The target was a Shewanella histidine kinase, possibly a single domain of it, with this sequence: MPKIIFNSGELNQVLINILVNAIQACEYMTNHTSKIGVDLTQVNDEILLNVTDNGCGMSEEVQQRIFDAFYTTKPVGTGTGIGMSIVLQILEQHDAKIVVKSELNKGTSIQIYFPISTSM

The starting design was a 90-residue minibinder: SNEKFYFYFDGLLDNFEENKELYLEFIEVLIKLLTKFIKKLDYVSEESYENFKRLVKDMEKVAKDDKDAKKILKELKELLKIVEEKVKNN

Backbone model:
Amino acid sequence: MPKIIFNSGELNQVLINILVNAIQACEYMTNHTSKIGVDLTQVNDEILLNVTDNGCGMSEEVQQRIFDAFYTTKPVGTGTGIGMSIVLQILEQHDAKIVVKSELNKGTSIQIYFPISTSM
Amino acid sequence: SNEKFYFYFDGLLDNFEENKELYLEFIEVLIKLLTKFIKKLDYVSEESYENFKRLVKDMEKVAKDDKDAKKILKELKELLKIVEEKVKNN
Repeated sequence: MPKIIFNSGELNQVLINILVNAIQACEYMTNHTSKIGVDLTQVNDEILLNVTDNGCGMSEEVQQRIFDAFYTTKPVGTGTGIGMSIVLQILEQHDAKIVVKSELNKGTSIQIYFPISTSM
Repeated sequence: SNEKFYFYFDGLLDNFEENKELYLEFIEVLIKLLTKFIKKLDYVSEESYENFKRLVKDMEKVAKDDKDAKKILKELKELLKIVEEKVKNN
């Protein structure tokens, strides 16, 4: 039996933050065909969630800062304010891993690896 | 500025039986978030509508023998109706 990894509220908050970020990254573009992909695959003893967008992307500096508490590149009143720091906190509490791959003006891939048990 | 969104889904049910509870929780949350967001859009692409139809078809297969999946399928079909309206209103 697979191990239950998250309660629904914490999974909901992770997904909201990731999907809202992807949508907003696309909304910043002009004359743009916005694409958002959601992929879920099993890799060994992990479930990989991959959320991709072809939005504005992030510089390397922004990528290193997105997990800082209260960090945002968005104008006041246009973001959630709880950002990726809450995502990281929830993931660390559940031994999940997050990988960010982004290139400015090309888009972002957020990959989350959820541990599961296959030893049963 | 961009009012057209394309949504793509891959592998969402490929390993459903092995990880059923996780997949159902993920799919249910995804449906609820997309329903809220898509209601705000003026337009959804026909390609996205086809992708949602494929997701419904795949969900129907896993819901045949699973009560929790049947509940989520009902929610997904309601989302599909909203998506269809956003394609037709173009």

The site combined the edge of a target sheet with a neighbouring helix. The binder's first strand paired backbone to backbone with target residues Ser34 to Leu40, while its second helix covered a largely nonpolar surface that included target Leu15, Leu19, Ile23, Leu40 and Leu49. Every structure and outcome here was computed, and none was measured. Each design was made from the best one so far, called the parent.

The first design carried p.Glu3Arg+p.Phe37Leu. Binder Glu3, in the loop before the strand, had no steady partner, and Phe37, in the second helix, rested on target Ile23. The verdict on the pair was improved predicted binding, and this design became the parent. Arg3 hydrogen-bonded to the backbone of target Cys26, Glu27 and Met29, while Leu37 reached target Leu19 as well as Ile23. Arginine can donate hydrogen bonds to exposed carbonyls at a helix end, which probably helped, although either edit could have contributed.

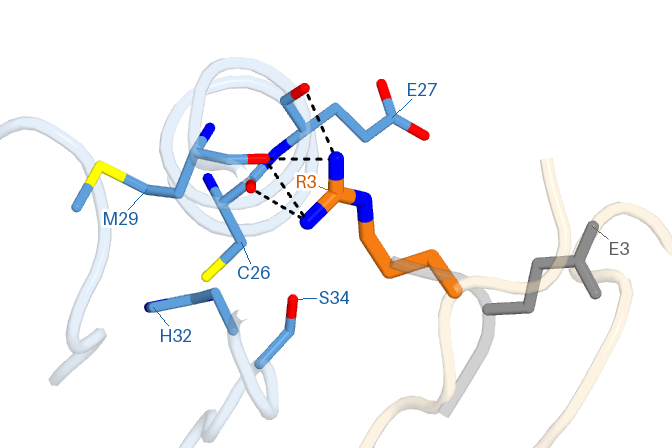
The p.Glu3Arg edit beside target Cys26, Glu27 and Met29, with the old side chain gray, the new one orange and target residues blue. Dashes in these pictures mark polar contacts in a single prediction; the description keeps to bonds found in a majority of the models.

Next came p.Phe7Ile+p.Tyr23Phe. Phe7, on the binder's strand, lay against target Ile36, and Tyr23, on its second helix, against target Leu40. With these edits, predicted affinity fell. Ile7 only grazed Ile36, although Phe23 added target Thr41 and Ile47, and binder Asp10 lost its backbone bond to Leu40. Poorer packing along the strand was a plausible cause, but the edits were not separated.

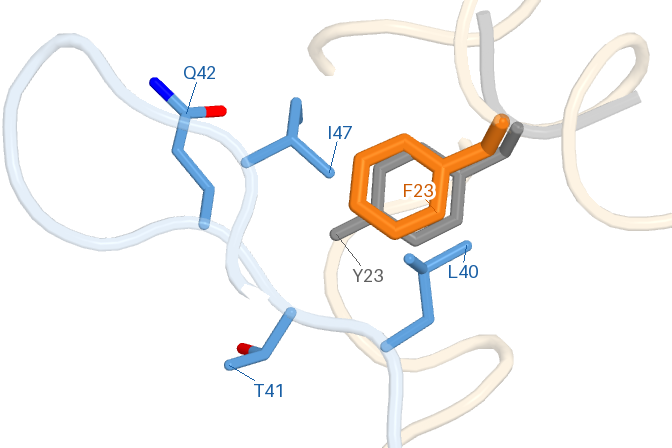
The p.Tyr23Phe edit with target Leu40, Thr41, Gln42 and Ile47.

The edit p.Tyr8Glu replaced a strand residue that lay over target Lys35, Ile36 and Gly37 and hydrogen-bonded to target Thr52. The binder was predicted to bind about as before, and the parent was kept. Glu8 gave up those contacts but retained the backbone bonds to target Ile36 and Val38, suggesting that the backbone mattered more here than the ring.

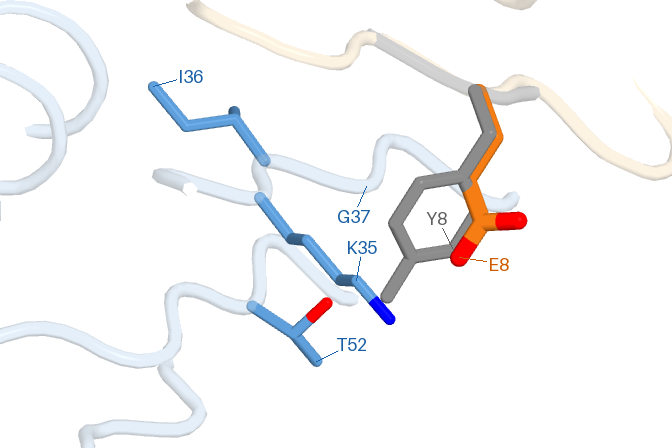
The p.Tyr8Glu edit with target Lys35, Ile36, Gly37 and Thr52.

In the second helix, p.Leu33Gln changed a leucine that touched target Asn12, Leu15, Ile16 and Leu19. Judged against the parent, the modelled hold was neither firmer nor looser, and the edit was not carried forward. Gln33 stayed against Ile16 and hydrogen-bonded to Asn12, which may have made up for the lost nonpolar contact.

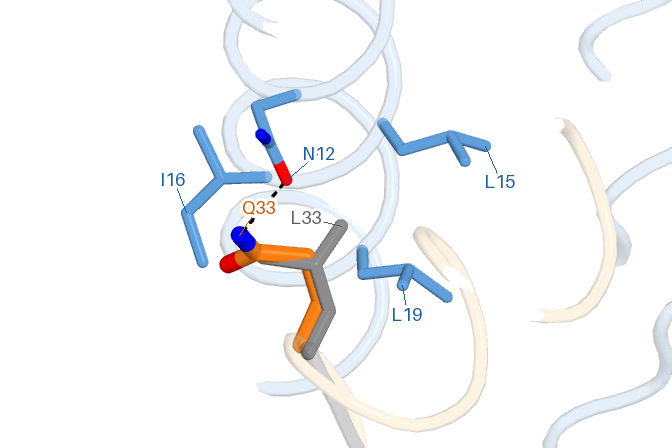
The p.Leu33Gln edit facing target Asn12, Leu15, Ile16 and Leu19.

The pair p.Arg3Glu+p.Phe5His altered the arginine bonded to the end of the target helix and a strand phenylalanine nestled among target Ile23, Cys26, Ser34 and Ile36. The computed verdict was greatly reduced binding. Both new side chains merely brushed the target. Glutamate cannot donate arginine's hydrogen bonds, and histidine is smaller and more polar than phenylalanine, so both may have cost something.

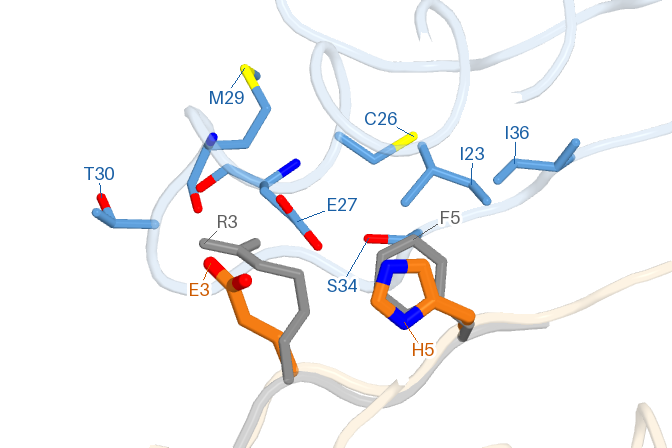
The p.Arg3Glu+p.Phe5His edits near target Ile23, Cys26, Glu27, Met29, Ser34 and Ile36.

In p.Lys4Tyr+p.Leu30Glu, the strand's Lys4 had only skimmed target Thr33 and Ser34, while the helix's Leu30 had touched target Val38. Predicted affinity fell sharply. The binder could not be placed reliably, leaving no new contacts to interpret. Putting a charge at position 30, against a nonpolar surface, seemed the likelier cause on chemical grounds, but Tyr4 could not be excluded.

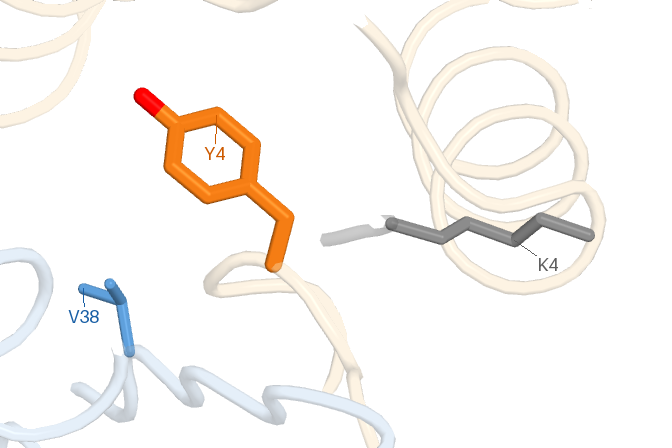
The p.Lys4Tyr edit, with the variant laid onto the parent's pose and target Val38 drawn.

The single edit p.Arg3Phe replaced the loop arginine that bonded to the backbone of target Cys26, Glu27 and Met29. The binder was now expected to bind far less readily. Phe3 lay against target Ile23, Cys26, Ser34 and Ile36, but the hydrogen bonds were gone and the pose shifted. The strand pairing changed, and binder Phe5 lost target Ile23 and Ser34. The new ring apparently competed for the patch Phe5 had occupied while removing a polar anchor.

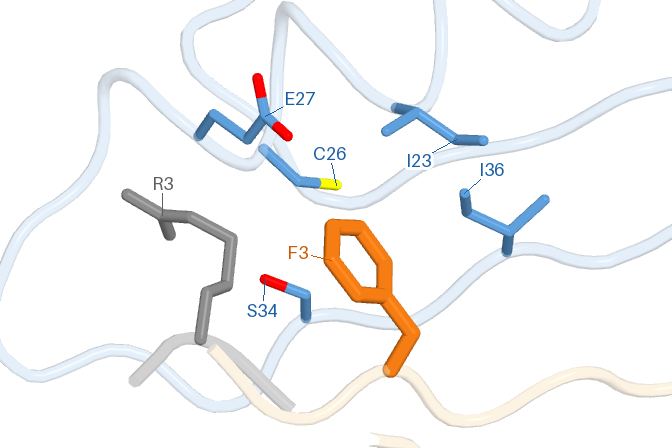
The p.Arg3Phe edit near target Ile23, Cys26, Glu27, Ser34 and Ile36, with the parent laid onto the new pose.

With p.Phe26Met, the second helix exchanged a ring seated on target Leu15, Leu40 and Leu49 for a flexible chain. Its modelled hold was looser than the parent's. Met26 kept Leu40 but otherwise met target Leu11 and Phe114, and binder Asp10 lost its backbone bonds to target Val38 and Leu40. The ring's bulk may have helped to seat helix and strand together.

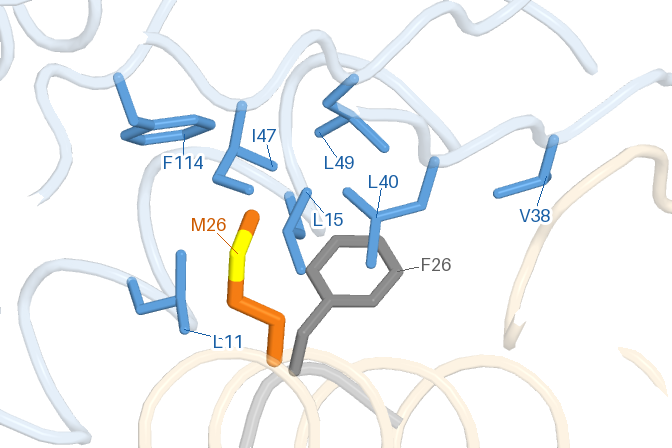
The p.Phe26Met edit among target Leu11, Leu15, Leu40, Leu49 and Phe114.

Back on the strand, p.Phe7Glu replaced the ring resting on target Ile36. The verdict was much weaker predicted binding, and no dependable pose emerged. A carboxylate is a poor partner for isoleucine, and it may also have disturbed the binder's own packing.

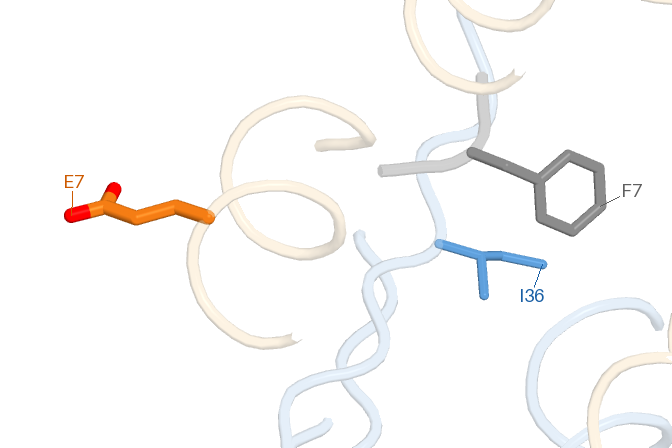
The p.Phe7Glu edit beside target Ile36, with the variant laid onto the parent's pose.

The edit p.Glu18Trp lay in the binder's first helix, where Glu18 scarcely reached target Pro2. With it, computed affinity fell. Trp18 hydrogen-bonded to target Gln42 and leaned on target Ile116, but binder Asp10 lost its backbone bonds to target Val38 and Leu40, and binder Tyr8 its bond to target Thr52. The added contact at the rim seemingly did not repay the loss along the strand.

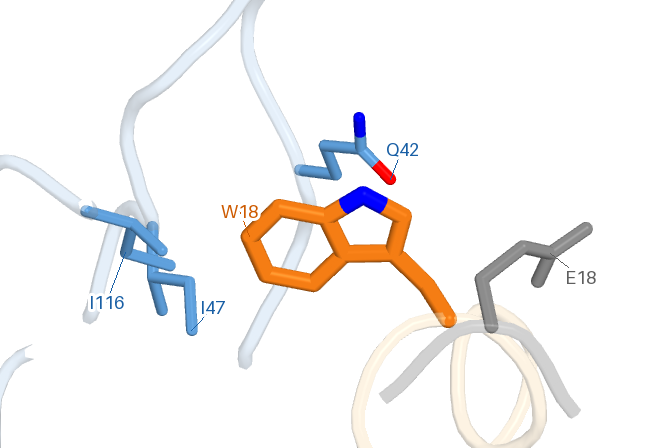
The p.Glu18Trp edit with target Gln42, Ile47 and Ile116.

The design p.Phe9Trp+p.Tyr23Trp enlarged a strand residue touching target Val38 and a helix residue touching target Leu40. This binder was predicted to bind much less readily. Trp9 hardly met Val38, while Trp23 added target Thr41 and Ile47, and binder Phe26 slipped off target Leu15. The larger rings may have crowded the interface, though neither could be blamed alone.

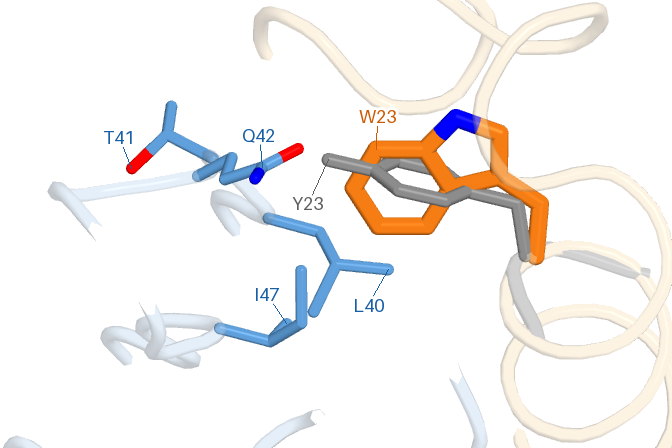
The p.Tyr23Trp edit with target Leu40, Thr41, Gln42 and Ile47.

Then p.Arg3Gln+p.Leu30Arg changed both the arginine at the end of the target helix and the leucine on target Val38. Against the parent, the predicted hold was far looser, and the binder had no trustworthy placement. Glutamine has a shorter reach than arginine, and position 30 again carried a charge, now of the opposite sign. Either could have been responsible.

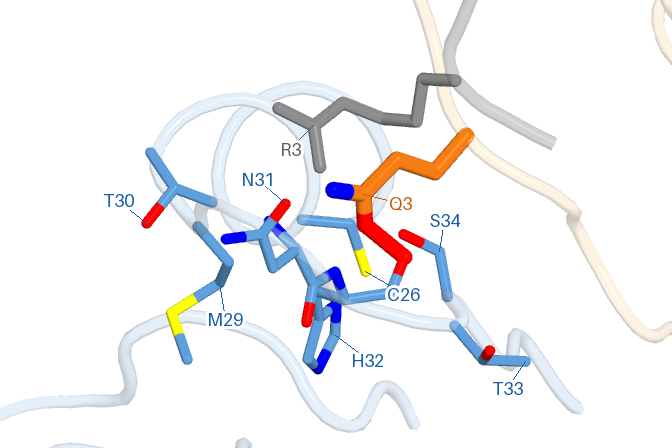
The p.Arg3Gln edit near target Cys26 and the stretch from Met29 to Ser34.

The edit p.Phe7His put a different ring at the strand position facing target Ile36. The computed verdict was sharply reduced binding, with no reliable pose to inspect. Taken with the glutamate result, this suggested that position 7 needed nonpolar bulk, which a small polar ring could not supply.

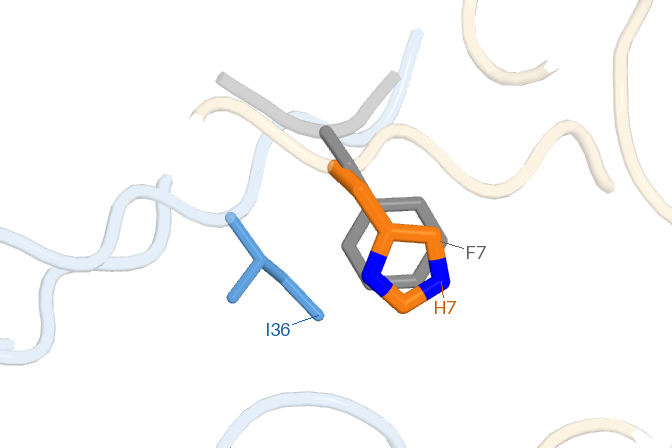
The p.Phe7His edit beside target Ile36.

In p.Phe7Met+p.Val29Ala, the same partner of target Ile36 was changed along with a helix valine that touched target Leu11, Asn12 and Leu15. Predicted affinity dropped steeply, and again the complex could not be modelled with confidence. Methionine is nonpolar, so the shape of Phe7 may also have mattered, although the shortened side chain at position 29 confounded the comparison.

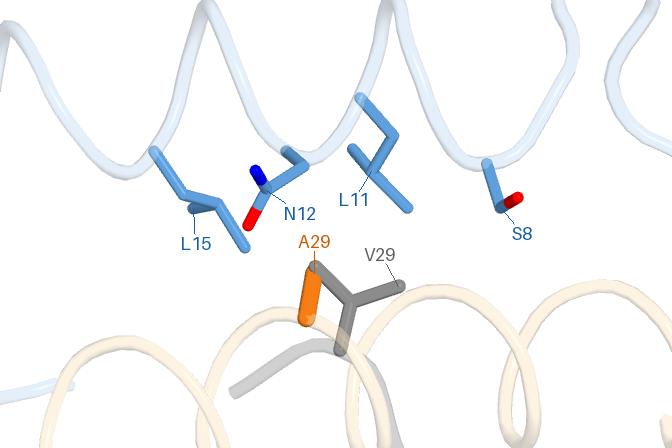
The p.Val29Ala edit facing target Ser8, Leu11, Asn12 and Leu15.

The edit p.Glu25Met changed a second-helix residue in only glancing contact with target Phe6, Asn7, Ser8 and Leu11. The binder was now predicted to bind more readily, and this design became the parent. Met25 settled against those residues and target Ile4, while binder Val29 gained target Ser8. A flexible, uncharged side chain probably suited this partly nonpolar patch better than a carboxylate that prefers water.

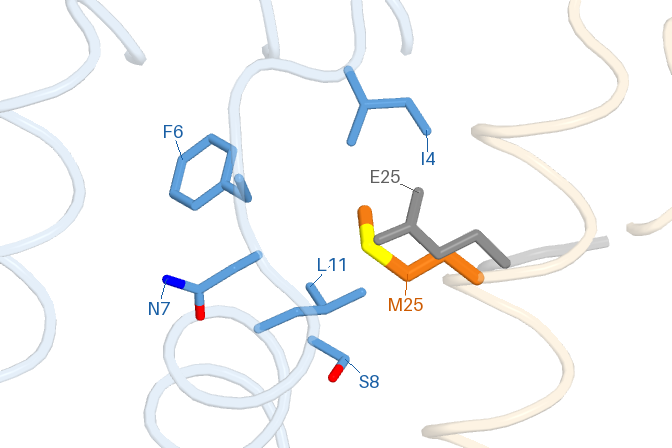
The p.Glu25Met edit with target Ile4, Phe6, Asn7, Ser8 and Leu11.

On that parent, p.Val29Gly+p.Leu33Gln altered the helix where Val29 met target Ser8, Leu11, Asn12 and Leu15, and Leu33 met target Leu15, Ile16 and Leu19. The modelled hold was about the same, so the parent stayed. Gly29 made little contact, while Gln33 hydrogen-bonded to Asn12 and kept Leu15 and Ile16. That bond may again have compensated. The tolerance of glycine also hinted that Met7, more than Ala29, had caused the earlier loss.

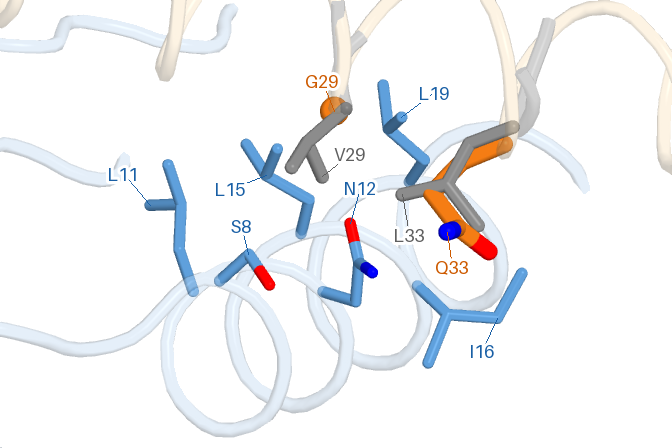
The p.Val29Gly+p.Leu33Gln edits along target Ser8, Leu11, Asn12, Leu15, Ile16 and Leu19.

The pair p.Tyr8Glu+p.Phe26Ile replaced the strand tyrosine contacting target Ile36, Gly37 and Thr52, and the helix ring now seated on target Leu11, Leu40, Leu49 and Phe114. The verdict was reduced predicted binding. Glu8 kept its backbone bonds, Ile26 no longer reached Leu49, and binder Arg3 lost its bonds to target Cys26 and Glu27. Since p.Tyr8Glu alone had been neutral in the previous parent, the smaller side chain at position 26 was the likelier cause.

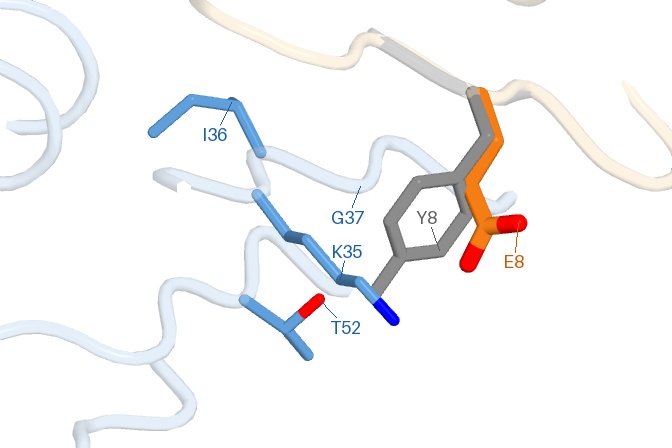
The p.Tyr8Glu edit over target Lys35, Ile36, Gly37 and Thr52.

The best design overall carried p.Glu3Arg+p.Glu25Met+p.Phe37Leu. It was predicted to bind far better than the start, with a confidently modelled interface, and had this sequence: SNRKFYFYFDGLLDNFEENKELYLMFIEVLIKLLTKLIKKLDYVSEESYENFKRLVKDMEKVAKDDKDAKKILKELKELLKIVEEKVKNN

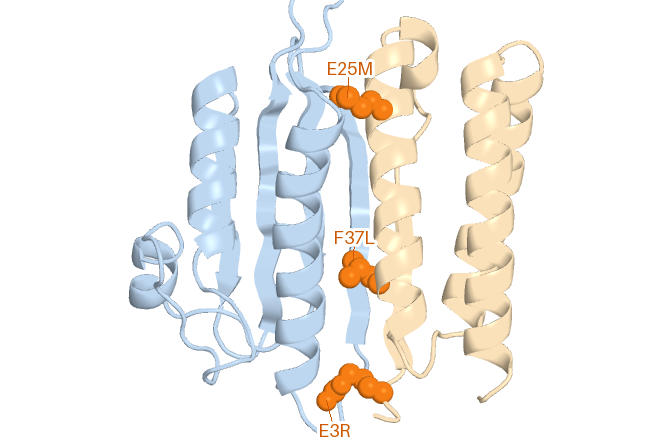
The whole final complex, with the target pale blue, the binder pale orange and the side chains that differ from the start as orange spheres.

For this target, the predictions favored a binder strand paired with the sheet edge from target Ser34 to Leu40, through the backbone of binder positions 6, 8 and 10. They favored arginine at binder position 3, bonding to the end of the target helix, and phenylalanine at 7 and 26, over target Ile36 and the patch around Leu40 and Leu49 respectively. Methionine at 25 extended the packing toward the target's amino terminus. Binder Phe5, Phe9, Tyr23, Leu30 and Leu37 also belonged to the preferred surface, though the evidence for each came only from paired edits, while the side chains at 8, 29 and 33 tolerated some change. The predictions argued against polar residues at 7, nonaromatic replacements at 26 and, less certainly, a charge at 30 or tryptophans at 9 and 23. They also disfavored new aromatic contacts that came at the expense of the strand pairing.